# Designing a minibinder against an archaeal Lrp/AsnC regulator

The site on this archaeal Lrp/AsnC family transcriptional regulator poses a mixed chemical problem. Hydrophobic side chains on a helix lie beside loops that present acidic residues and polar backbone groups. A binder has to cover the former while accommodating the latter.

Target sequence: MIDGTDKAIIQILEDNARASFLDVAKQLKISESTARKRIHNLESEGIIKKYSAIIEPVKVGYGSVALVGIDVISERFLSVAKALTEFDNVKFVATCTGDHMLMVEIWMEKPYELRNFISEKIAKLEGVIRTCPAIINEKLKG

Starting binder sequence: SPEDPFSKEGIKEMMKRHRKTARELLAQAKKTGSEKDVRNLLMQLQMYIGIMAYFDEQGMATDEDRERVKNFVKKILKELLQ

All structures and outcomes here were computed, so every statement about binding is a prediction and not a measurement. Each design was made from the running best and compared with it.

## The face over the target helix

The first design combined F6Y in the binder's opening loop, I11Q and H18A in helix 1, and Y54L in helix 2. Together they seemed, in the prediction, to hurt binding severely. Originally the binder's F6, I11 and Y54 all rested on the target's L78, with F6 also covering A81, K82 and T85, while H18 hydrogen-bonded to the target's T95. The variant had no reliable pose, so its new contacts could not be read.

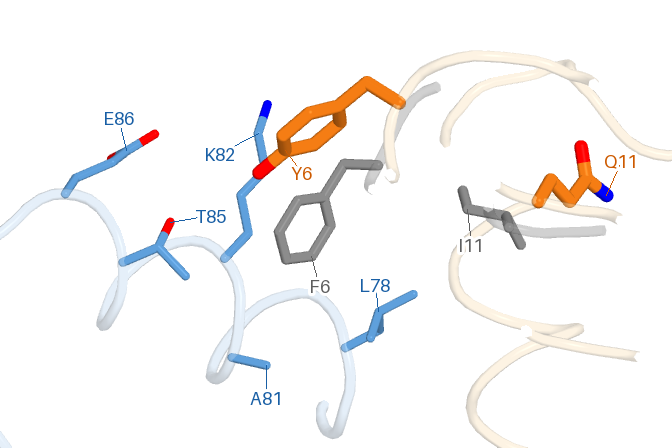
F6Y and I11Q laid onto the earlier pose near the target's L78, A81, K82 and T85, with old side chains gray, new ones orange and target residues blue. Throughout, dashed lines are the polar contacts of just the one model drawn; the text counts only contacts that most of the models share.

For the design carrying F6Y, I11R, I51V and Y54N, predicted affinity fell steeply. Again the model found no dependable placement. The binder's I51, in helix 2, had lain against the target's F77, and the other three positions against L78. Making this face smaller or more polar probably spoiled its hydrophobic fit, though no single mutation could be blamed.

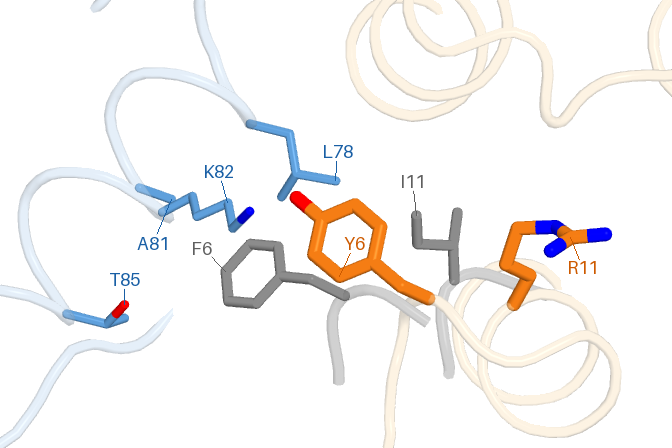
F6Y and I11R laid onto the earlier pose near the target's L78, A81, K82 and T85.

## Helix 2 and the target's loops

When M47Q was modeled, the stability of the complex was essentially unaffected. Glutamine kept methionine's packing against the target's F77 and M101 and added a hydrogen bond to the backbone of C96. Elsewhere, the binder's H18 lost its bond to T95, which may have offset the gain. The starting design remained the running best.

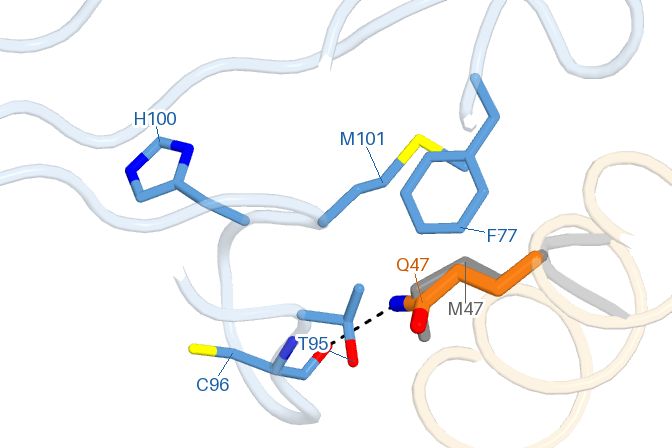
M47Q among the target's F77, T95, C96, H100 and M101.

N40H, in helix 2, seemed to help predicted binding. Asparagine had only grazed the target's G98, whereas histidine lay against it and hydrogen-bonded to D99. The binder's R39 also gained a salt bridge to D99, M43 packed on that same residue, and L25 reached T97. A flat ring that can donate a hydrogen bond plausibly suits a glycine next to an aspartate. This design became the running best.

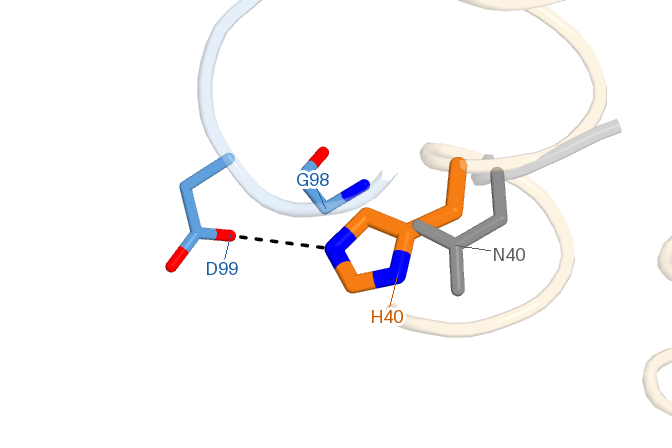
N40H beside the target's G98 and D99.

For the Q46T variant, computed affinity stayed level. The backbone hydrogen bond between binder position 46 and the target's S74 survived. Threonine also packed against S74, and the binder's G50 gained a backbone bond to it, but these additions brought no clear benefit, and the mutation was not kept.

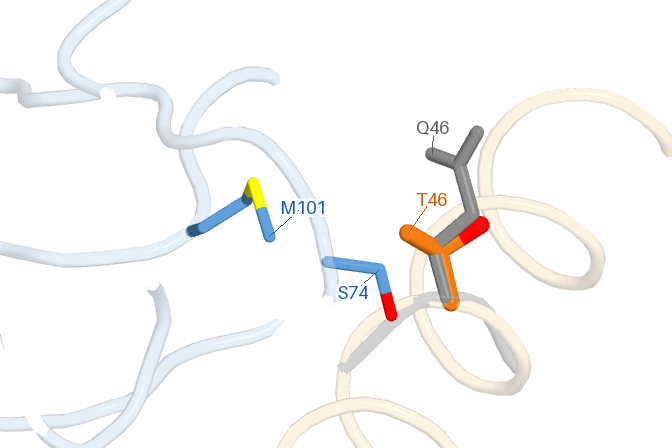
Q46T near the target's S74 and M101.

When I11V, H40N, Q46M and M47Q were modeled together, the complex was destabilized. The shorter V11 only brushed the target's L78. Returning to asparagine at 40 removed the hydrogen bond to D99, and the binder's R39 and M43 lost their contacts with D99 too. M46 kept the backbone bond to S74, and Q47 again bonded to C96. Undoing the earlier histidine gain was a likely contributor, although this design did not isolate it.

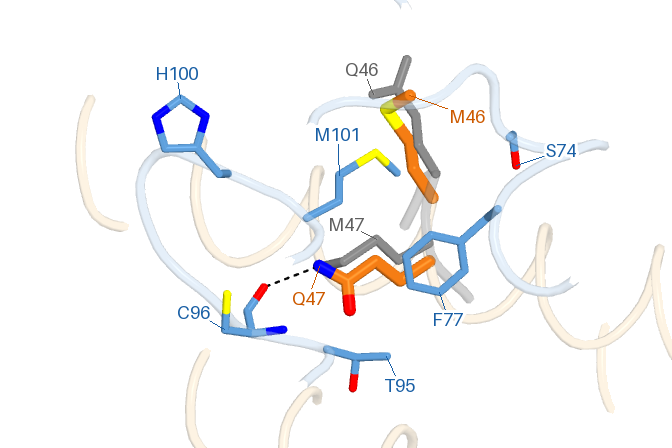
M47Q and Q46M with the target's S74, F77, T95, C96, H100 and M101.

Q46V was predicted to hurt binding badly. The backbone bond to the target's S74 persisted, but the binder's L25 left T97, and M43 left D99 and H100. Valine resembles the tolerated threonine in shape, so its lack of a polar group may have mattered. The contacts did not account for so large a drop.

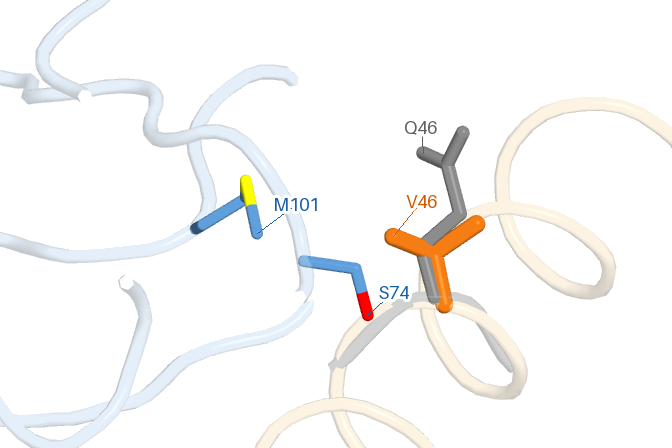
Q46V near the target's S74 and M101.

## The flanks and center of the interface

For the L25A variant, in helix 1, predicted affinity fell sharply. Leucine had packed on the target's T97, and alanine made no lasting contact. The binder's I11 lost L78, H18 lost T95 and R39 lost D99, while H40 gained T97, I51 gained L78 and E57 formed a salt bridge with R76. Such scattered changes suggested that leucine's bulk helped seat the whole binder.

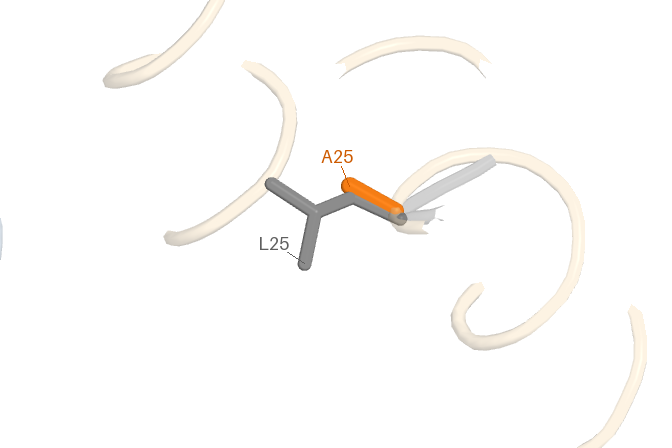
L25A, with the old binder laid onto the new pose and no target residue near enough to draw.

Modeling M43Q, M47F, A53L and E57D together, all in helix 2, strongly destabilized the complex. The binder's M43 had spanned the target's G98 through M101, but glutamine just skimmed G98 and M101. F47 added contacts with V72 and S74, L53 packed on E75, and D57 lost glutamate's faint touch on S79. The binder also lost its links to T95, T97 and D99. The bulkier residues may have pushed it away from that stretch, but their separate effects were unresolved.

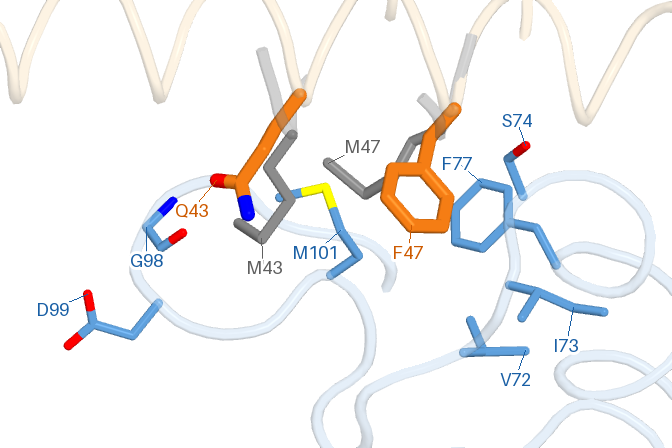
M47F and M43Q with the target's V72, S74, F77, G98, D99 and M101.

R39K, in helix 2, seemed not to matter for predicted binding. Lysine kept the positive charge but not arginine's salt bridge to the target's D99, and the binder's L25 lost its contact with T97. Neither contact therefore looked essential, which hinted that L25A had cost more than a touch on T97. Arginine was retained.

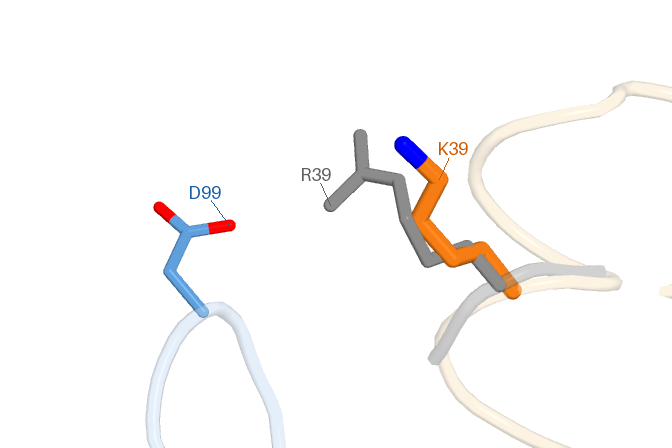
R39K beside the target's D99.

## Around the target's serine and glutamate

For the Q46K variant, expected affinity held steady, and the running best was unchanged. The backbone bond to the target's S74 remained, while the binder's M43 came off D99 and H100. Those M43 contacts had also vanished with valine at 46, so their loss alone was unlikely to explain that earlier result.

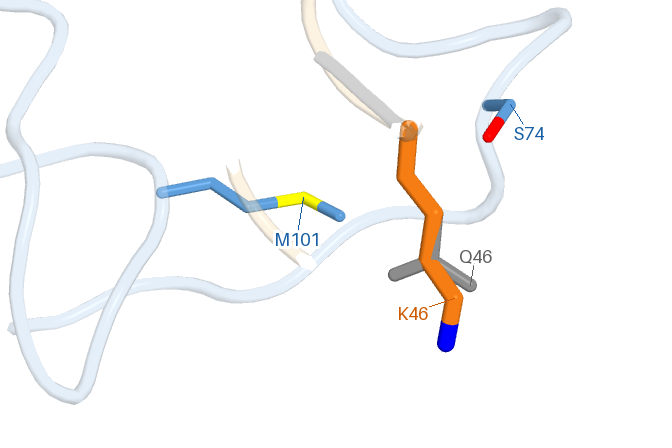
Q46K near the target's S74 and M101.

When A53I was modeled, the complex was stabilized. Alanine, in helix 2, had scarcely reached the target's E75. Isoleucine packed against both S74 and E75, and the binder's I51 gained contact with L78. Even polar residues offer carbon atoms to pack against, and the larger side chain probably filled spare room beside them. This design became the running best.

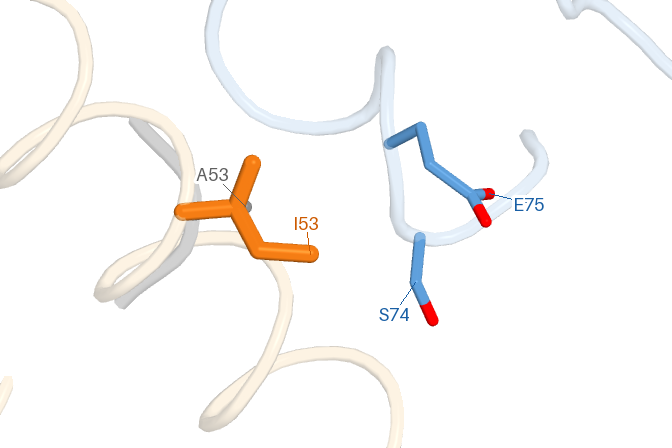
A53I beside the target's S74 and E75.

Q46R appeared to make no difference to predicted binding and was not adopted. Like glutamine in the running best, arginine kept the backbone bond to the target's S74 and packed on M101. It also hydrogen-bonded to the backbone of V72. Every polar replacement tried here was tolerated, and none was an improvement.

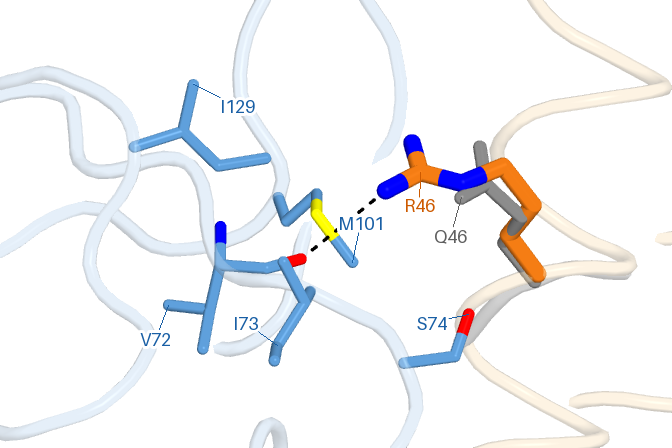
Q46R with the target's V72, S74 and M101.

## The binder's opening loop and the ring at position 54

For the E3D variant, computed affinity stayed where it was, and the mutation was dropped. Neither acidic side chain, in the binder's opening loop, made steady contact with the target. Shortening it while keeping the charge left little to change.

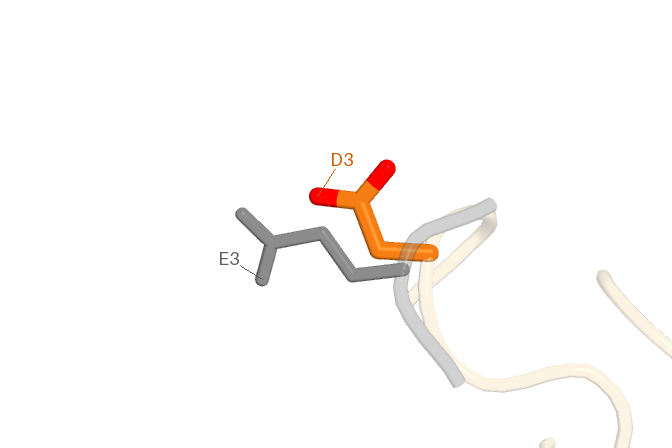
E3D, with no target residue near enough to draw.

With Y54H in the model, the complex was destabilized. The binder's tyrosine had covered both L78 and S79 on the target helix, whereas histidine touched only L78. The smaller ring apparently could not span the same surface.

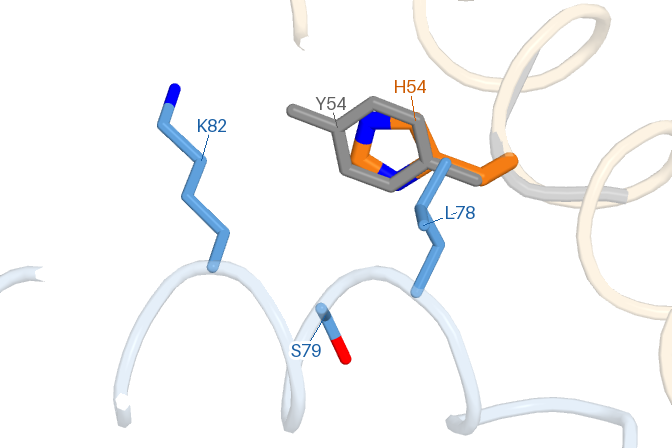
Y54H with the target's L78, S79 and K82.

## Contacts along the target's loop and helix

M43R seemed neutral for predicted binding and was not kept. The binder's methionine had packed along the target from T97 to M101. Arginine still packed on D99 and M101 and hydrogen-bonded to the backbone of G98 and D99, but it also came near the target's R130. Repulsion between the two positive charges may have canceled the benefit of those bonds.

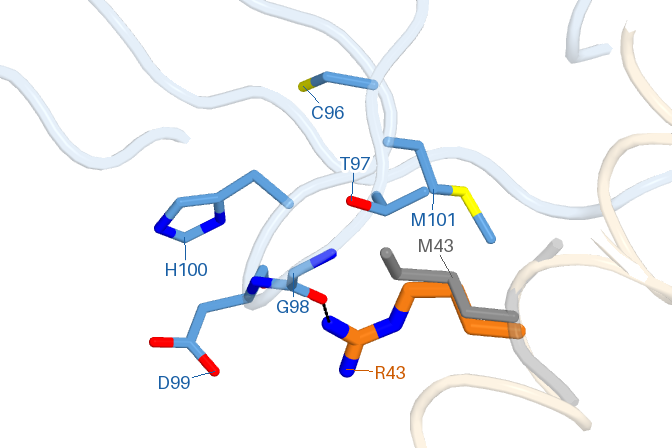
M43R along the target's C96 through M101.

For the Y54L variant, predicted affinity dropped a long way. Like histidine, leucine kept the target's L78 and lost S79, and this time the binder's M43 also came off G98. Hydrophobicity alone was evidently not enough. That leucine fared worse than histidine suggested that a flat ring or a polar group mattered as well as reach.

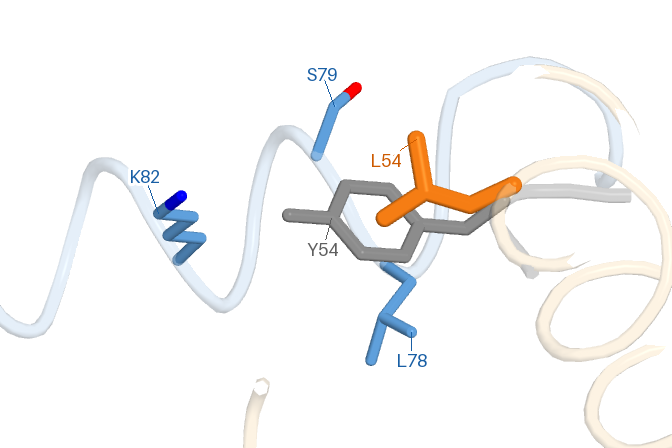
Y54L with the target's L78, S79 and K82.

When E13L, M43N, M47Q and I49K were modeled together, the complex was stabilized. Positions 13, in helix 1, and 49, in helix 2, had no steady target contact before or after. N43 traded methionine's broad packing for hydrogen bonds to the backbone of the target's G98 and H100. Q47 bonded to the backbone of C96 while still packing on F77 and M101. The binder's Q46 gained another bond to S74 but left M101, and H18 left T95.

Neutral amides may suit this loop because they can pair with its backbone without bringing a charge near the target's R130. M47Q alone had been neutral in an earlier background, however, and no single mutation could be credited. All four were carried into the running best.

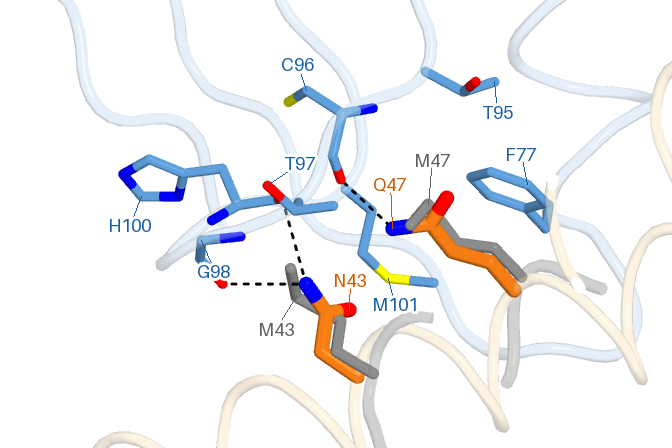
M43N and M47Q with the target's F77, C96, G98, H100 and M101.

M15L, in helix 1, seemed to have no bearing on predicted binding and was not adopted. Neither methionine nor leucine made lasting contact with the target, and the exchange preserved a hydrophobic side chain of similar size.

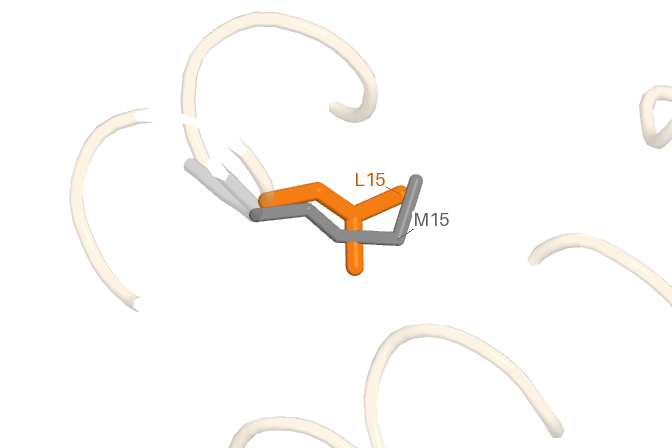
M15L, with no target residue near enough to draw.

## The resulting interface

The best design overall carried E13L, N40H, M43N, M47Q, I49K and A53I. Its predicted binding was far better than that of the starting design, and its interface was modeled with confidence.

Final binder sequence: SPEDPFSKEGIKLMMKRHRKTARELLAQAKKTGSEKDVRHLLNQLQQYKGIMIYFDEQGMATDEDRERVKNFVKKILKELLQ

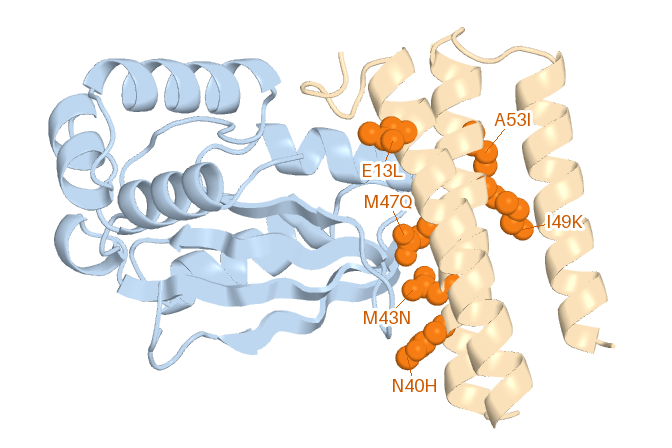
The whole final complex, with the target pale blue, the binder pale orange and side chains that differ from the start as orange spheres.

## What the target wants from a binder

The predictions favored hydrophobic cover over the target's F77 and L78, supplied by the binder's F6, I11, M14, I51 and Y54. Tyrosine at 54, which also reached S79, had the most direct support, as the others were changed only in groups or not at all. Isoleucine at 53 extended the packing to the target's S74 and E75, and leucine at 25, beside T97, was strongly preferred to alanine.

Along the target's C96 to H100 loop, the predictions favored hydrogen-bonding side chains: histidine at binder position 40 for D99 and, as part of a combined change, amides at 43 and 47 for the backbone. Position 46 accepted varied polar residues, and the salt bridge from R39 appeared dispensable. The changes to avoid were shrinking the binder's L25 or Y54, placing valine at 46, and making several residues over the target helix smaller or more polar at once.